Side-chain edits in a minibinder against a DUF1902 domain-containing protein

A glutamine on one strand of the target, a DUF1902 domain-containing protein, meets two helices of an 81-residue minibinder. Around it lie hydrophobic side chains, glycine-containing loops and several acidic residues.

Target sequence: MAHSFYVKANWDAEGGVWYSESDIPGLVLQTETLAEFEDLIRHFAPDLLASNMDIHEPVTIRFEAARQLDLAAA

Starting binder: SNHIPTEFEKELEFMFEYAKEILKEFIEAKKTDPKLARKLRNQFKRLMEMLMEYVNENLDTPWFQNMKKRLEELIEELEKN

Modelled complex:
Amino acid sequence: MAHSFYVKANWDAEGGVWYSESDIPGLVLQTETLAEFEDLIRHFAPDLLASNMDIHEPVTIRFEAARQLDLAAA
Amino acid sequence: SNHIPTEFEKELEFMFEYAKEILKEFIEAKKTDPKLARKLRNQFKRLMEMLMEYVNENLDTPWFQNMKKRLEELIEELEKN
């Protein structure tokens, strides 16, 4: 059975950072860019899944990010 | 000590060290750049909220109890500046 996990990057406009929401136990992340956010997922998630859930096979991560853009009128 | 950190303890230590870097940058920014200082304070507070929430849910080991004390000390350092 293929494993699928969820990670959401929430935008904090006051701090200008993305912060994590996830069903991967122990994954606590905060970064200034989504590129950094994805890099940290790739760095930490495999070891967390192996250690906390005994998952040693490839997984799919459903990665979502959303923010509001307020655009000036032309 | 004979404690060998788990993988999530290693992740939390990484984020704790990142929080210390934010605090250091905040202290410097306070001197000359109030807008950046406010931004860094908000970054720090968000990260502390996430770390403290996770740590408070896992206070059953000495490692997490110690991490809670370390987080509280770092927050106190922000308040002093």

All structures and outcomes here come from a predictive model, not from measurement, and real binding may differ. Each trial edits the binder and is compared with the current lead, initially the starting design.

1. In helix 1, Glu7 lies against the target's Ser51 and like-charged Asp47, while Ile22 grazes Gln30. What follows from Glu7→Arg with Ile22→Phe? Prediction: The pair is strongly disfavored by the calculation and is dropped. No reliable bound arrangement emerges, so contacts cannot show which edit is responsible.

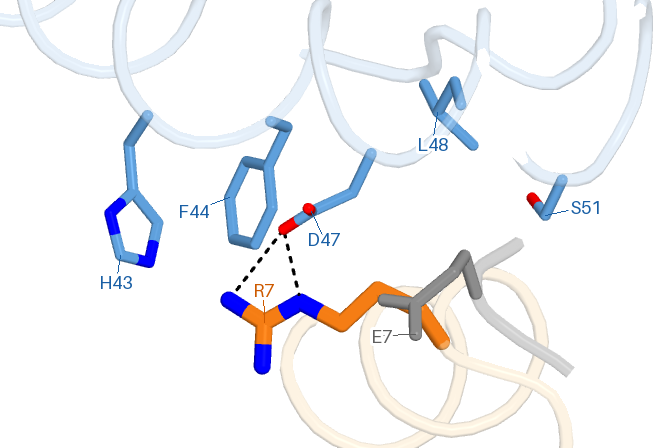
Glu7→Arg near target Phe44, Asp47 and Ser51, with the old side chain gray, the new one orange and target residues blue. The close-ups each come from a single predicted structure, whose polar contacts are dashed; only those that persist from model to model count as bonds in the text.

2. Tyr18, also in helix 1, only brushes target Gln30 and Glu32. What if Glu7→Arg, beside target Asp47, comes with Tyr18→Arg? Prediction: This variant comes out far ahead and becomes the current lead. Arg7 rests on target Asp47, Ala50 and Ser51, while Arg18 hydrogen-bonds to the Gln30 backbone and forms a salt bridge with Glu36. Relieved repulsion and new polar bonds may both contribute.

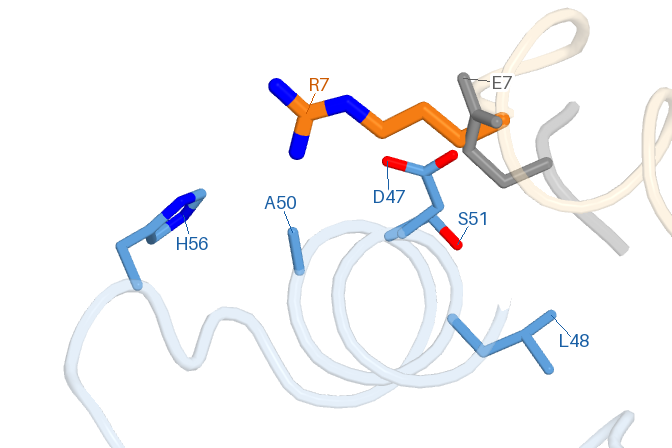
Glu7→Arg beside target Asp47, Ala50 and Ser51.

3. Ile22 scarcely reaches target Gln30, and Asn42 in helix 2 touches Glu14. How do Ile22→Leu and Asn42→Ser fare? Prediction: Together they are neutral, and neither is kept. Both new side chains repeat the old contacts, which probably explains the tie.

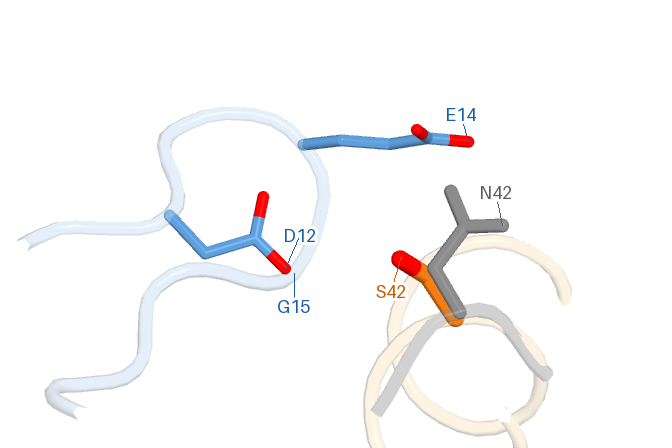
Asn42→Ser with target Asp12, Glu14 and Gly15.

4. Leu47 in helix 2 lies against target Gln30 and hydrogen-bonds to it through the binder backbone. What does Leu47→Pro do? Prediction: It is highly deleterious and is discarded. The complex cannot be modelled with confidence, plausibly because proline, lacking an amide hydrogen, distorts the helix where it meets Gln30.

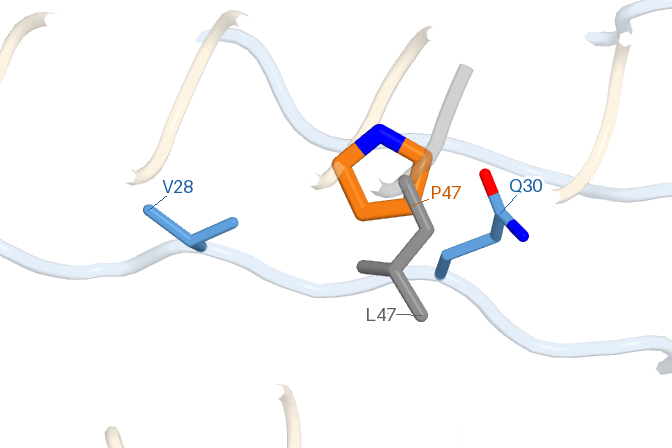
Leu47→Pro with target Val28 and Gln30.

5. Lys39 in helix 2 rests on Gly15 in a target loop. What is expected of Lys39→Gln? Prediction: The calculation strongly disfavors it, so lysine stays. The variant has no dependable placement on the target. The modest Gly15 contact does not explain this, though losing positive charge near target Glu14 might.

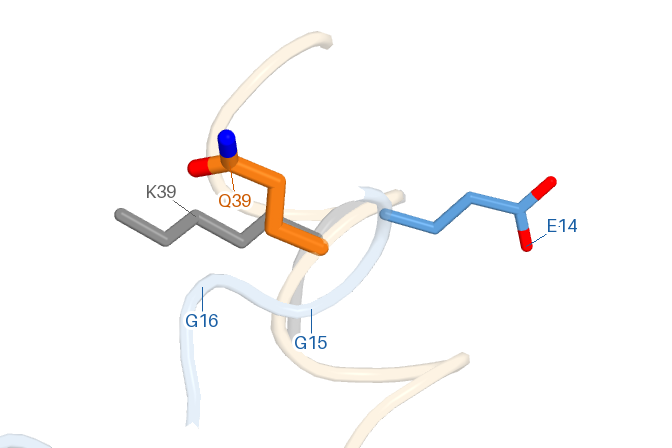
Lys39→Gln, overlaid on the current lead's pose, near target Glu14, Gly15 and Gly16.

6. Glu11 in helix 1 hydrogen-bonds to the target's Val28 backbone and touches Val28, Phe44 and Leu48, while Asn42 meets target Glu14. How do Glu11→His and Asn42→Arg compare? Prediction: They come out ahead, and both join the current lead. His11 keeps those contacts, adding target Leu27 and a bond to the Gly26 backbone. Arg42 forms salt bridges with target Asp12 and Glu14. The gain could reflect removing an acid from hydrophobic surroundings, pairing charges, or both.

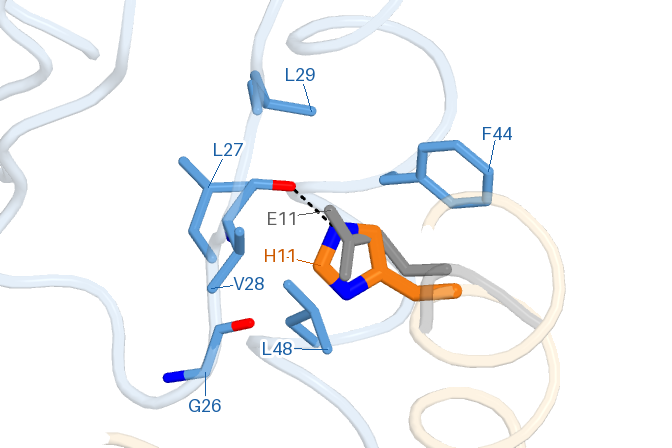
Glu11→His among target Gly26, Leu27, Val28, Phe44 and Leu48.

7. With Lys39 on target Gly15 and Leu47 on target Gln30, what comes of Lys39→His plus Leu47→Phe? Prediction: The variant falls far behind and is set aside. His39 touches target Glu14 and Gly15, and Phe47 reaches Val28 as well as Gln30, but binder His11 loses its packing against Leu27 and Val28. Crowding by the phenyl ring or loss of lysine's charge may be to blame.

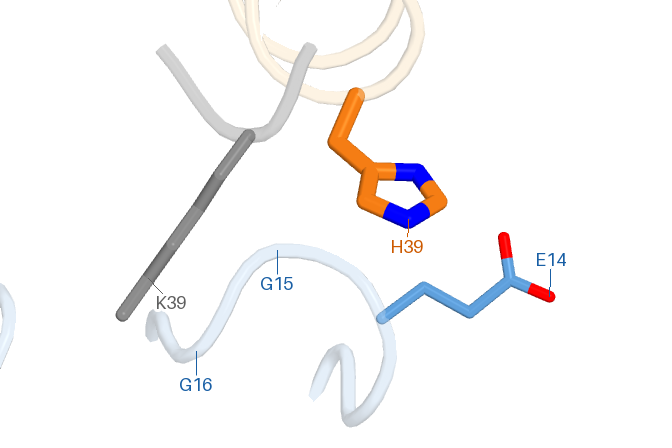
Lys39→His beside target Glu14, Gly15 and Gly16.

8. Phe14 in helix 1 sits against Leu40 and Phe44 on the target's helical surface. Does Phe14→Tyr matter? Prediction: The edit is neutral and is not adopted. Tyr14 covers the same residues, suggesting that the hydroxyl adds little.

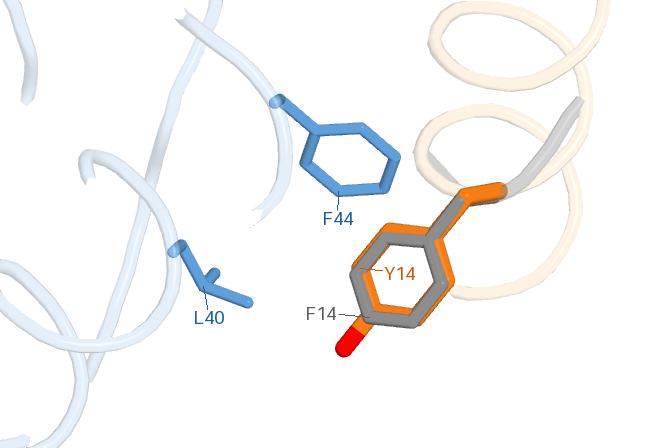
Phe14→Tyr against target Leu40 and Phe44.

9. Arg7 now touches target Asp47 and Ala50, and Phe14 still covers Leu40 and Phe44. What about Arg7→Tyr with Phe14→Asp? Prediction: The combination is heavily disfavored, and the current lead stands. Tyr7 contacts target Phe44, Asp47 and Leu48, but Asp14 hardly reaches Phe44. A short carboxylate probably suits this hydrophobic patch poorly, although its effect is not isolated.

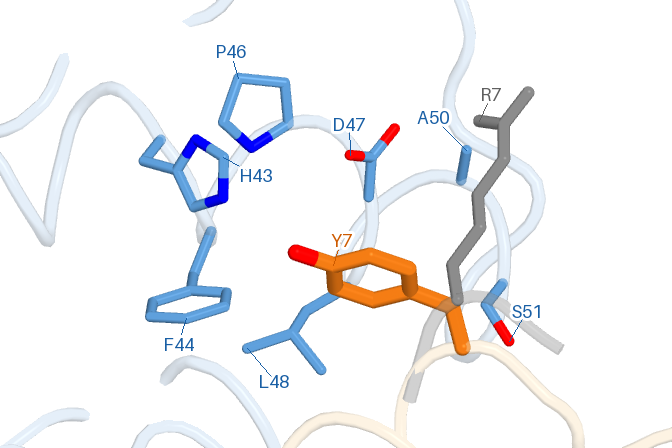
Arg7→Tyr near target Phe44, Asp47, Leu48 and Ala50.

10. Arg42 pairs with target Asp12 and Glu14, while its neighbor Gln43 lies on Gly15 and Val17 and hydrogen-bonds to the Gly15 backbone. Where do Arg42→His and Gln43→Leu leave the design? Prediction: It comes out far behind, so neither edit is kept. His42 hydrogen-bonds to Asp12 but makes no salt bridges, and Leu43 keeps the packing without the Gly15 bond. This region appears to need polar partners as well as a close fit.

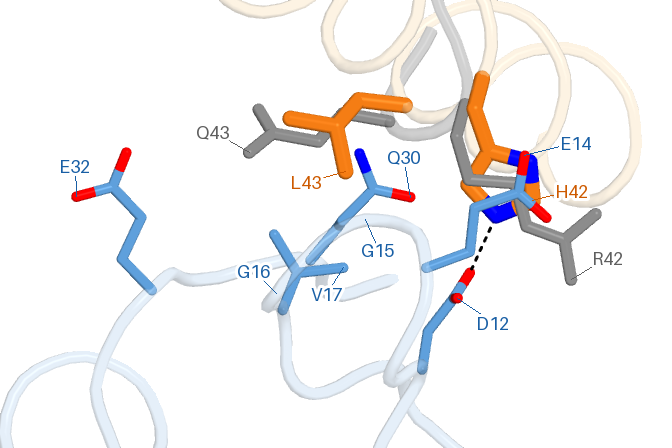
Arg42→His and Gln43→Leu with target Asp12, Glu14, Gly15 and Val17.

11. Tyr54 in helix 2 touches the target's loop residue Gly26. What is the effect of Tyr54→Val? Prediction: The calculation favors it, and it enters the current lead. Val54 contacts both Gly26 and Val28. Elsewhere, binder Arg7 gains a salt bridge with Asp47, and binder Phe8 settles onto Gly26 and Leu48. The smaller side chain may let the helices seat more snugly.

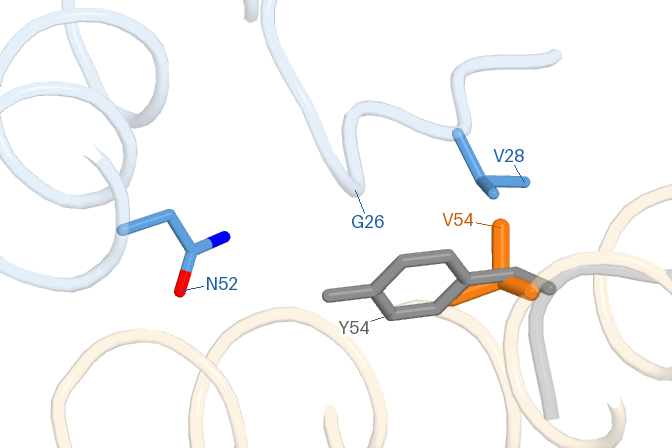
Tyr54→Val with target Gly26, Val28 and Asn52.

12. Arg46 in helix 2 forms a salt bridge with target Asp12 and leans on Tyr19. How does Arg46→Asn fare? Prediction: It comes out level, and arginine is retained. Asn46 hydrogen-bonds to Asp12, which may suffice while binder Arg42 also pairs with that acid.

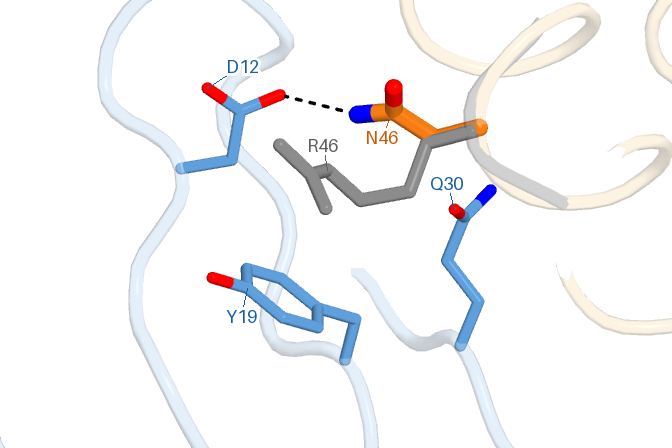
Arg46→Asn near target Asp12, Tyr19 and Gln30.

13. Phe8 in helix 1 contacts target Gly26, Leu48 and Asn52, and Leu47 lies on Gln30. What happens with Phe8→Asn and Leu47→Ser? Prediction: The pair is deleterious and goes no further. Asn8 hydrogen-bonds to Asn52 and the Ser47 backbone still bonds to Gln30, but both positions lose their packing, and binder Arg7 loses its salt bridge. The new hydrogen bond seemingly cannot repay those losses.

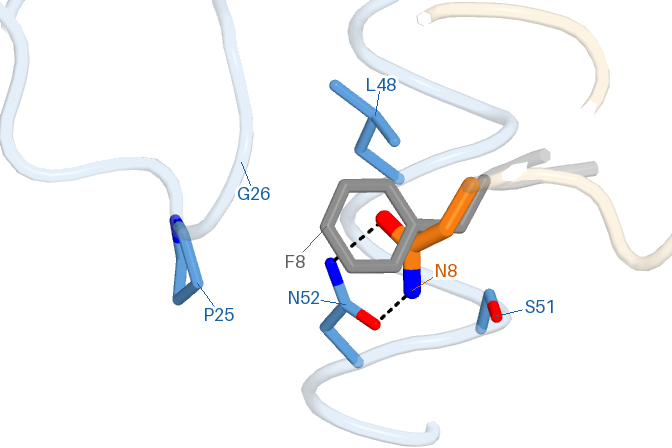
Phe8→Asn with target Gly26, Leu48 and Asn52.

14. His11 nestles among target Leu27, Val28, Phe44 and Leu48, and Lys39 meets Gly15. How are His11→Trp and Lys39→Asn received? Prediction: They are disfavored, leaving the current lead unchanged. Trp11 preserves the bond to the Val28 backbone, but binder Phe14 loses contact with Phe44, and Asn39 only skims target Glu14 and Gly15. Either the indole's bulk or the missing charge could be responsible.

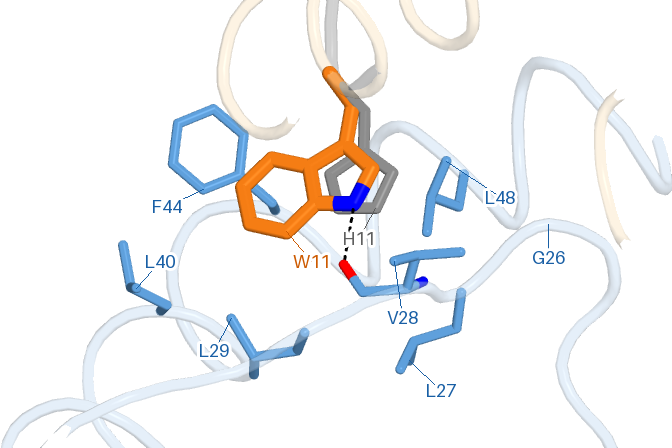
His11→Trp among target Leu27, Val28, Leu29, Phe44 and Leu48.

15. Phe14 spans target Leu40 and Phe44. What does Phe14→Val change? Prediction: The calculation has no clear preference, so phenylalanine remains. Val14 gives up Leu40 but holds Phe44, which binder Met15 now also touches. A smaller hydrophobic group seems adequate.

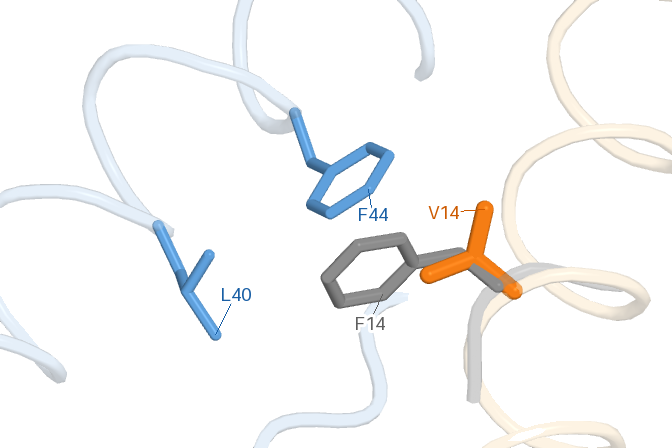
Phe14→Val against target Leu40 and Phe44.

16. Gln43 touches target Gly15 and Val17 and bonds to the Gly15 backbone. What results from Gln43→Lys? Prediction: The edit is neutral and is not carried forward. Lys43 leaves Gly15, stays on Val17 and forms a salt bridge with target Glu32, apparently an even trade of polar interactions.

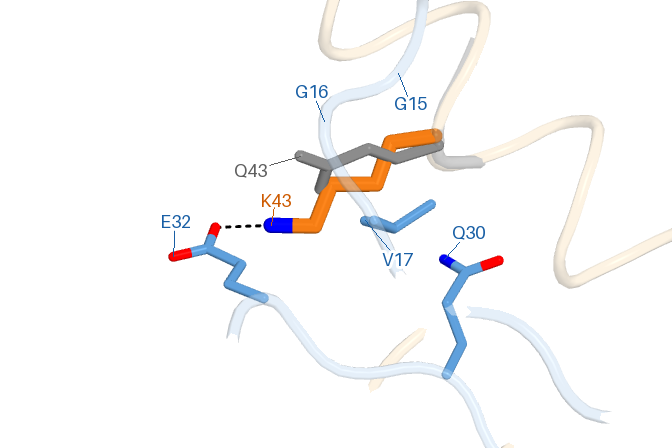
Gln43→Lys with target Gly15, Val17, Gln30 and Glu32.

17. Arg7 lies against target Asp47 in a salt bridge. How does Arg7→His compare? Prediction: The two come out about even, and arginine stays. His7 touches Asp47 without the bridge, so that charge pair appears dispensable.

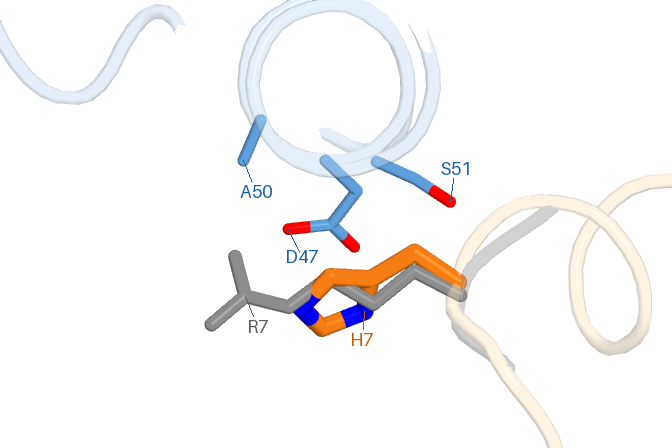
Arg7→His beside target Asp47, Ala50 and Ser51.

18. His11 hydrogen-bonds to the target's Val28 backbone amid hydrophobic side chains. What is expected of His11→Phe? Prediction: It is neither favored nor disfavored, and histidine is kept. Phe11 loses the bond but retains the packing and adds target Leu29, which may compensate.

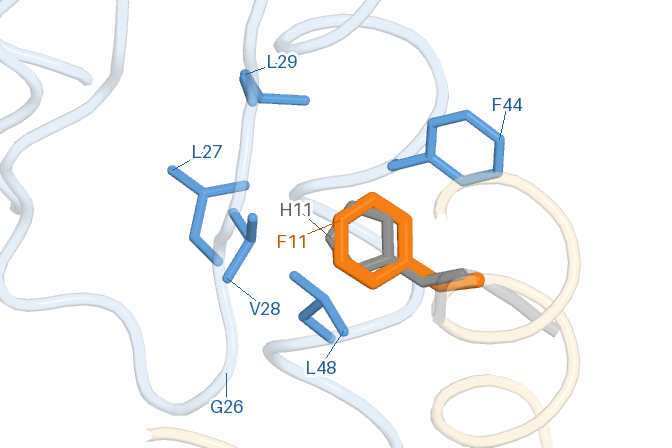
His11→Phe among target Leu27, Val28, Leu29, Phe44 and Leu48.

19. His11 contacts target Leu27, Val28, Phe44 and Leu48, while Arg42 bridges to Asp12 and Glu14. What do His11→Trp and Arg42→Asn do together? Prediction: They come out behind and are not kept. Trp11 trades packing on Leu27 and Val28 for Leu29 and Leu40, and binder Phe14 again loses Phe44. Asn42 touches target Glu14 and Gly15 without salt bridges. Crowding and lost charge pairing are both plausible causes.

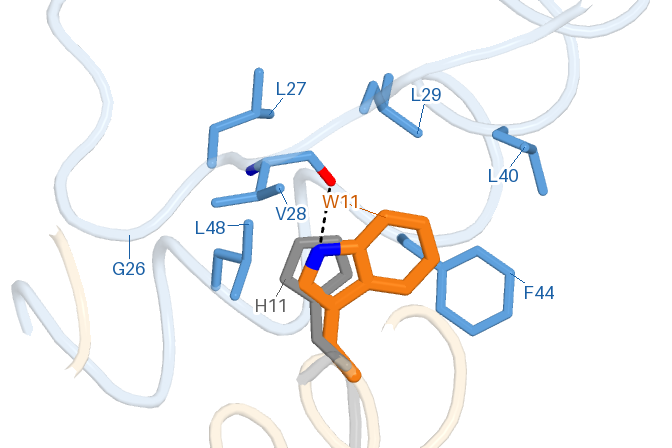
His11→Trp with target Val28, Leu29, Leu40, Phe44 and Leu48.

The best design overall is that of trial 11, which carries Glu7→Arg, Glu11→His, Tyr18→Arg, Asn42→Arg and Tyr54→Val. It comes out far ahead of the start in the prediction, with a confidently modelled interface.

Final binder: SNHIPTRFEKHLEFMFERAKEILKEFIEAKKTDPKLARKLRRQFKRLMEMLMEVVNENLDTPWFQNMKKRLEELIEELEKN

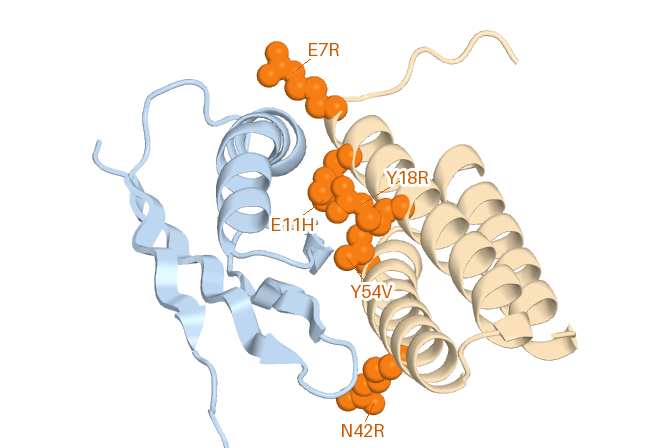
The final complex, with the target pale blue, the binder pale orange and side chains that differ from the start as orange spheres.

Against this target, the predictions favor a largely hydrophobic center flanked by positive charge. Binder Phe8, Met15, Leu47, Met50, Leu51 and a compact Val54 cover the target from Gly26 to Gln30. Facing target Phe44, position 11 suits histidine or phenylalanine, and position 14 accepts phenylalanine, tyrosine or valine. At the edges, the favored binder keeps Lys39 by target Gly15, sets Arg18 against Glu36, and sets Arg42 against Asp12 and Glu14. There is more latitude at binder positions 7 (arginine or histidine), 43 (glutamine or lysine) and 46 (arginine or asparagine).

The predictions argue most directly against proline at 47 and glutamine at 39. From paired edits alone, they also caution against acids at 7, 11 or 14, tryptophan at 11, phenylalanine at 22 or 47, small polar residues at 8 and 47, other replacements for Lys39, and giving up the salt bridges at 42 or the polar side chain at 43.